Mutational analysis of a minibinder against molybdopterin synthase

The target was the molybdopterin synthase catalytic subunit from a Planctomycetota bacterium.

Target sequence: MASPSSPLRIRHARIHDGPLRGDLVSPAALIAPGHGALTSFLGVVRDHSRGRTVTALHYECYRPMAQKVLAALIDESAARFDRDLSASIVHGLGPMVPGDVALAIHVGSAHRAAALDACRHLIERIKQDLPMWKRERSADGTDAWLAGS

Starting binder sequence: SEEETEELKLKIRKIIKNELPPEAIKKIMELVRENPVPEELKDLVKFVIEQAKRFGADKEELEIYYRELEAQ

All structures and binding effects described here were predicted computationally rather than measured.

Mutating the binder's isoleucine 16 to methionine made it bind better in the prediction. This first-helix residue kept its packing and backbone hydrogen bond with target Trp133 but exchanged Pro131 for Met65, which the longer, flexible side chain may have reached more easily. The design became the parent.

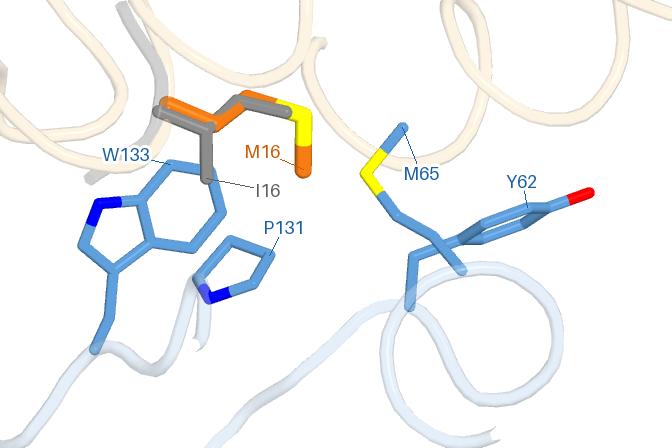
Isoleucine 16 to methionine, with the old side chain gray, the new one orange, and target Met65, Pro131 and Trp133 blue. Dashes in these pictures mark polar contacts in a single prediction; the discussion ignores those that don't recur across predictions.

The design combining lysine 17 to proline, aspartate 43 to methionine and leucine 44 to phenylalanine was predicted to bind far worse and was dropped. No reliable binding mode emerged. Lys17 had hydrogen-bonded to the target's Lys127 backbone, while in the third helix Leu44 had rested against target Tyr62 and Met65, and Asp43 had only grazed Tyr62. Proline may have disrupted the first helix, but its effect was not isolated.

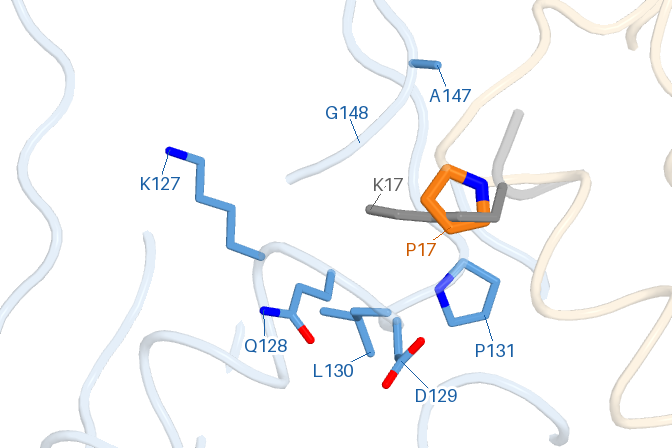
Lysine 17 to proline near target Lys127, Gln128 and Asp129.

Relative to the parent, lysine 9 to tyrosine, arginine 13 to phenylalanine and asparagine 18 to aspartate strengthened the predicted interaction. Tyr9 replaced a positive charge near target Lys68 with packing against Met65. Phe13 covered target Met65, Val69 and Pro131 as arginine had, plausibly suiting that nonpolar patch better, while Asp18 made no lasting contact. Binder Lys17 traded its Lys127 and Gln128 contacts for a salt bridge with Asp129. All three mutations were carried forward.

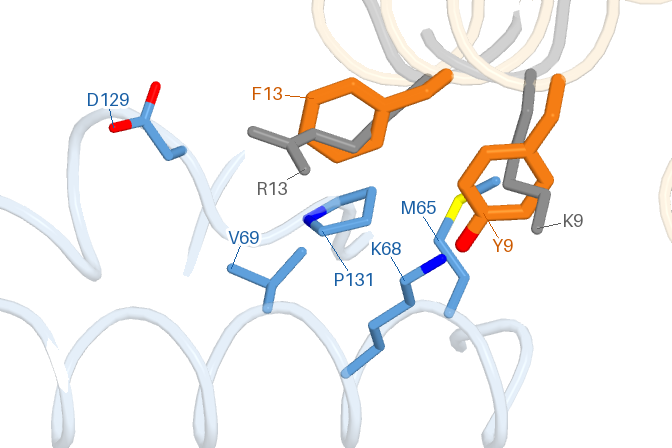
Lysine 9 to tyrosine and arginine 13 to phenylalanine beside target Met65, Lys68, Val69 and Pro131.

Once methionine 16 was returned to isoleucine, the modelled binder held the target far more loosely. Isoleucine kept target Met65 and Trp133 and added Pro131 and a backbone hydrogen bond, so the contacts did not explain the loss. Methionine was retained.

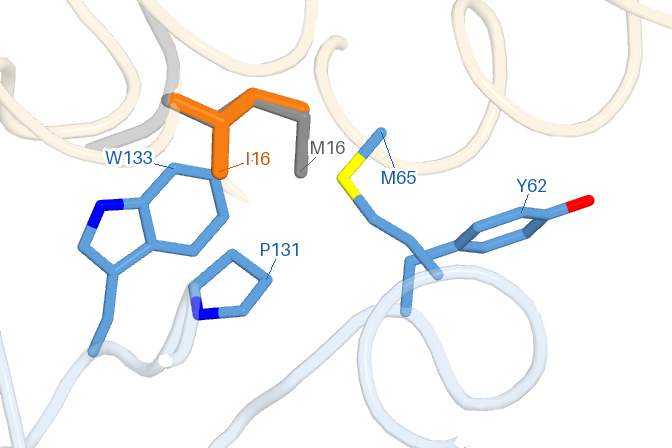
Methionine 16 to isoleucine among target Met65, Pro131 and Trp133.

With phenylalanine 55 changed to glutamine, the target was predicted to be engaged about as well as before. This third-helix position lost target Trp133 but kept Trp145, suggesting that its ring was dispensable. The parent stood.

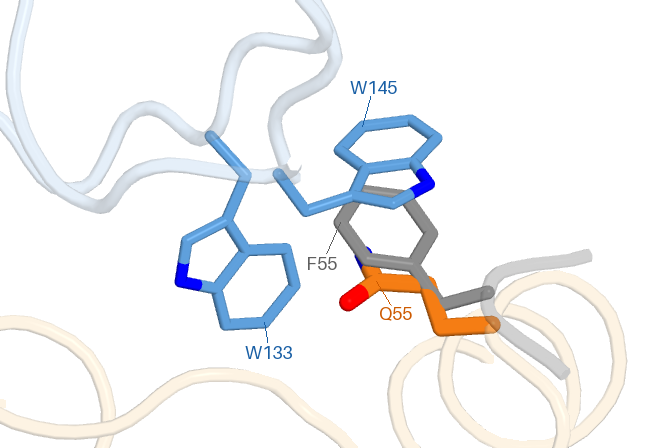
Phenylalanine 55 to glutamine beside target Trp133 and Trp145.

Together, phenylalanine 13 to tyrosine, methionine 16 to isoleucine and phenylalanine 55 to glutamine improved predicted binding. Tyr13 preserved the nonpolar packing and added a hydrogen bond to the target's Asp129 backbone. Ile16 touched target Met65, Pro131 and Trp133, Gln55 lay against Trp145, and binder Glu6 gained a salt bridge with Lys68. Since neither of the latter two mutations had helped alone, the new hydroxyl was a plausible contributor, although it was never tested singly. This design became the parent.

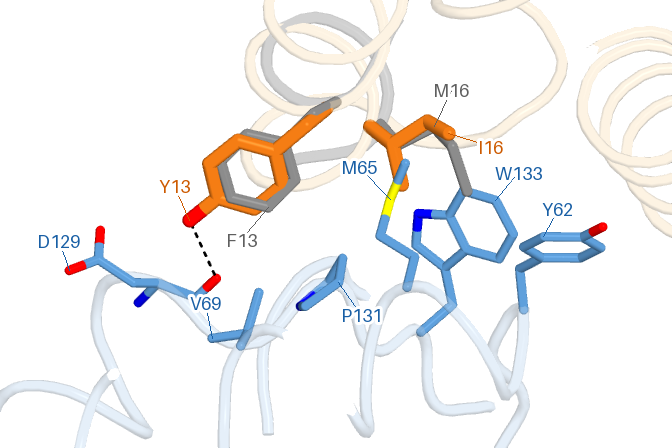
Phenylalanine 13 to tyrosine and methionine 16 to isoleucine near target Met65, Asp129, Pro131 and Trp133.

The design carrying leucine 44 to tyrosine, glutamine 51 to leucine and glutamine 55 to arginine was discarded, with far worse predicted binding. The original third-helix residues had contacted target Tyr62 and Met65, Glu60 and Trp133, and Trp145, respectively. The mutant could not be placed with confidence, leaving the cause unresolved.

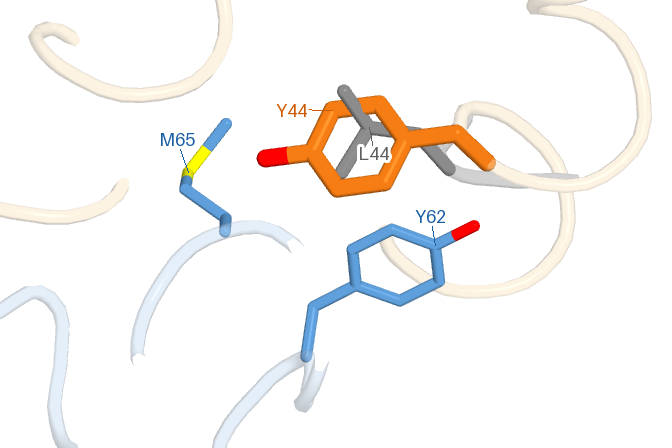
Leucine 44 to tyrosine, overlaid on the parent's pose, beside target Tyr62 and Met65.

Compared with the parent, phenylalanine 47 to valine greatly weakened the computed interaction and was rejected. The third-helix ring had spanned target Glu60, Cys61, Tyr62 and Trp133, whereas valine reached only Glu60 in a different pose. The smaller side chain apparently could not fill this largely aromatic site.

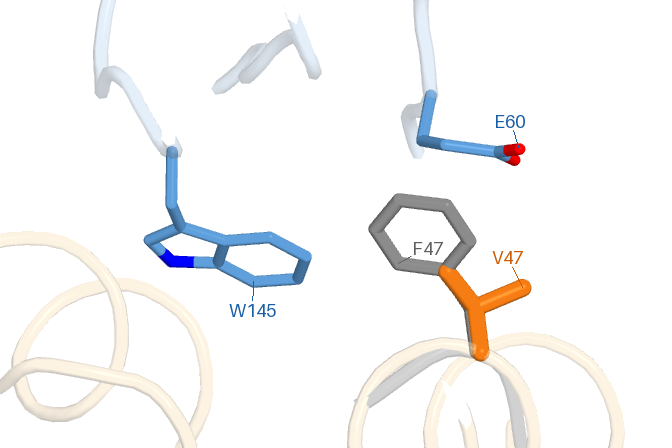
Phenylalanine 47 to valine near target Glu60 and Trp145, with the parent superposed on the new pose.

After mutation of tyrosine 13 to asparagine, leucine 44 to tryptophan and arginine 54 to tyrosine, the binder was expected to hold far more loosely, and the parent was kept. Asn13 retained only target Pro131, Trp44 made merely glancing contacts, and position 54 remained peripheral. The pose shifted and the binder's Lys17 lost its salt bridge. Either the smaller residue at 13 or the bulkier one at 44 could have unseated the binder.

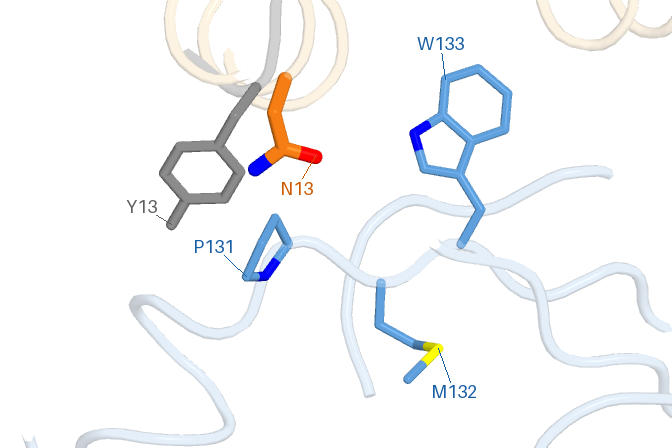
Tyrosine 13 to asparagine near target Pro131 and Trp133, with the parent superposed on the new pose.

With leucine 20 to glycine, proline 21 to valine and phenylalanine 47 to glutamate in place, modelled engagement was far poorer. Gly20, in the loop after the first helix, gave up leucine's contacts with target Trp145, Leu146 and Ala147. In a different pose, Val21 in the second helix moved from Trp133 to Trp145, and Glu47 paired with target Arg135. That salt bridge seemingly could not offset the lost packing, and the design was set aside.

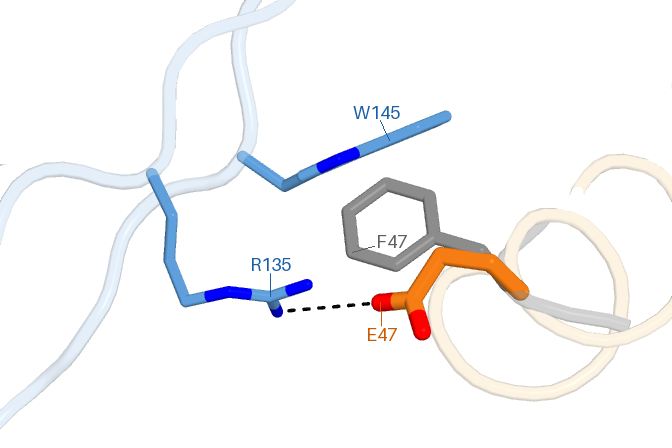
Phenylalanine 47 to glutamate near target Arg135 and Trp145, with the parent superposed on the new pose.

Tyrosine 13 to phenylalanine, phenylalanine 47 to histidine and glutamine 55 to isoleucine jointly made predicted binding much worse and were not kept. Phe13 lost the hydrogen bond to target Asp129, and His47 kept Glu60 and Tyr62 but lost Cys61 and Trp133. Ile55 still touched Trp145, so suspicion fell on the first two mutations.

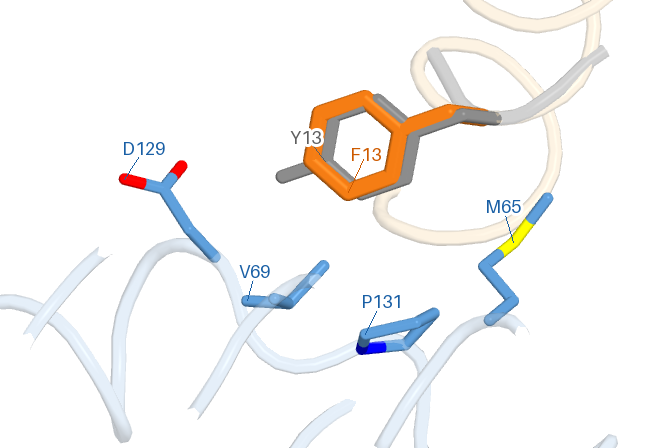
Tyrosine 13 to phenylalanine beside target Met65, Val69, Asp129 and Pro131.

The design with isoleucine 16 to leucine, aspartate 18 to alanine and proline 21 to glutamate had far lower predicted affinity and was dropped. Leu16 kept only target Trp133, Glu21 lost proline's contact with that ring, and Ala18 made no steady contact. As the pose shifted, binder Glu19 also lost its backbone hydrogen bond to Trp133, suggesting that this stretch depended on close shape matching.

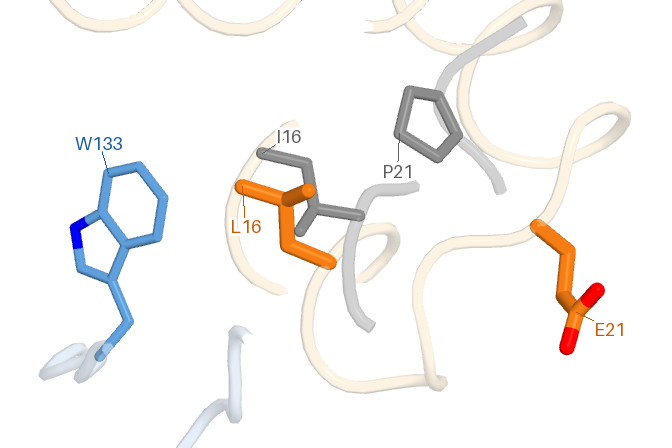
Isoleucine 16 to leucine and proline 21 to glutamate near target Trp133, with the parent superposed on the new pose.

Against the parent, leucine 44 to valine made the predicted interaction far weaker and was rejected. Valine left target Tyr62 and Met65 for Trp133 in a different pose. Its shorter reach and lower helix propensity may both have mattered.

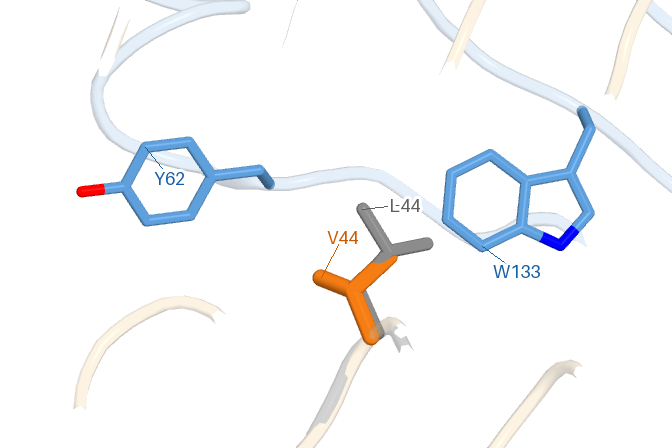
Leucine 44 to valine near target Tyr62 and Trp133, with the parent superposed on the new pose.

Once glutamate 6 was shortened to aspartate, the modelled binder held about as before. The salt bridge from the first helix to target Lys68 disappeared, implying that it had contributed little. The parent was unchanged.

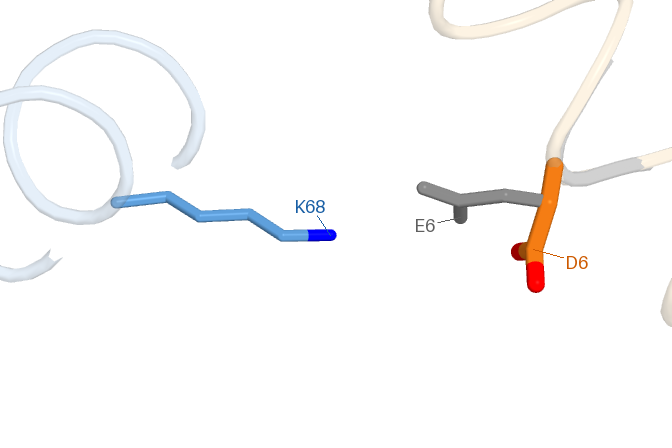
Glutamate 6 to aspartate near target Lys68.

With glutamate 19 to glutamine, phenylalanine 47 to tyrosine and glutamine 55 to leucine, predicted engagement roughly matched that of the parent, which was retained. Gln19 preserved the backbone hydrogen bond to target Trp133, and Leu55 stayed on Trp145. Tyr47 kept the ring's packing and added hydrogen bonds to Glu60 and the Cys61 backbone, perhaps only replacing bonds to water.

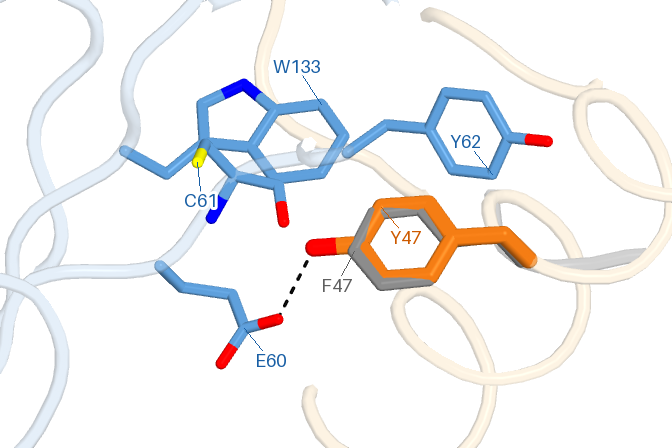
Phenylalanine 47 to tyrosine among target Glu60, Cys61, Tyr62 and Trp133.

Glutamine 55 to glutamate made the binder far worse in the prediction and was discarded. Contact with target Trp145 vanished and the pose changed. The two side chains are similar in size, so the negative charge was the likely cause.

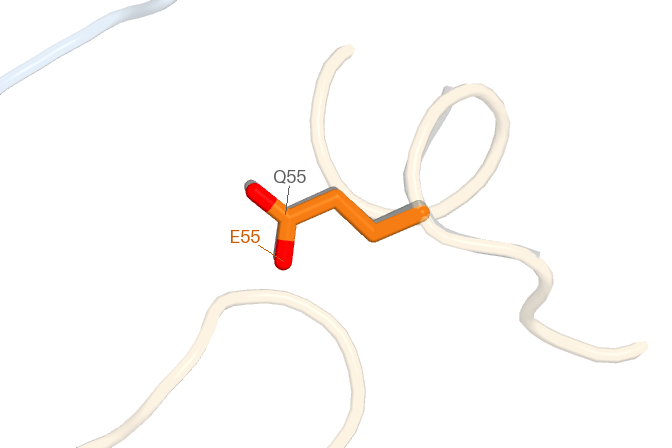
Glutamine 55 to glutamate, with the parent superposed on the new pose and no target residue close enough to show.

The design bearing lysine 17 to leucine, leucine 44 to methionine and valine 48 to threonine was predicted to bind far worse and was dropped. Leu17 touched target Asp129 but lost the salt bridge and the Pro131 contact. Met44 preserved packing on Tyr62 and Met65, and Thr48 lost only a marginal contact with Trp133. The missing charge pair was a plausible but unisolated cause.

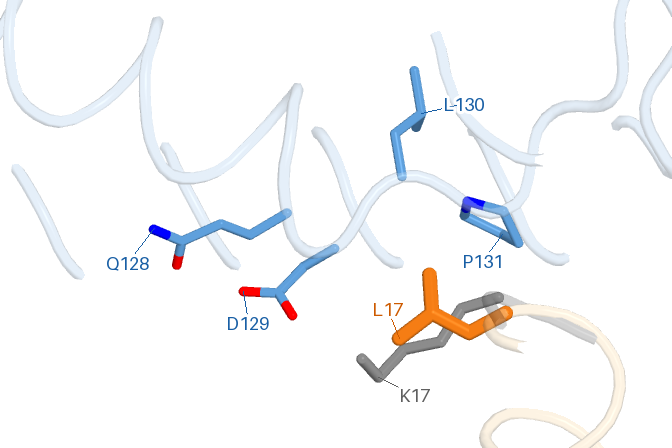
Lysine 17 to leucine beside target Asp129 and Pro131.

The best design overall was therefore the sixth, which had a confidently modelled interface and far better predicted binding than the start. It differed from the starting binder at Tyr9, Tyr13, Asp18 and Gln55.

Final binder sequence: SEEETEELYLKIYKIIKDELPPEAIKKIMELVRENPVPEELKDLVKFVIEQAKRQGADKEELEIYYRELEAQ

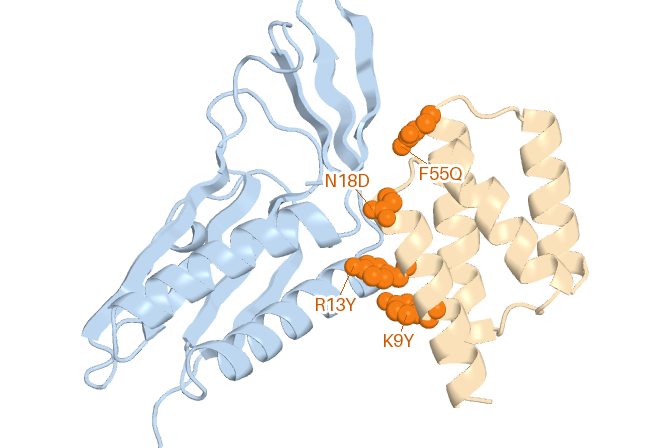
The final complex, with the target pale blue, the binder pale orange and side chains differing from the start as orange spheres.

The predictions favored a binder that covered the target's nonpolar surface from Met65 and Pro131 to Trp133 and Trp145. On the first helix, this meant tyrosines at 9 and 13, the latter bonding to the Asp129 backbone, a lysine at 17 facing Asp129, and isoleucine or methionine at 16, depending on the surrounding sequence. Binder Leu20 and Pro21 covered the two tryptophans, although support for these and for positions 9, 13 and 17 came only from combined mutations. On the third helix, the predictions favored leucine at 44, phenylalanine or tyrosine at 47 and an uncharged residue at 55, while the salt bridge from Glu6 appeared optional. The clearest changes to avoid were shrinking position 44 or 47 and placing a negative charge at 55.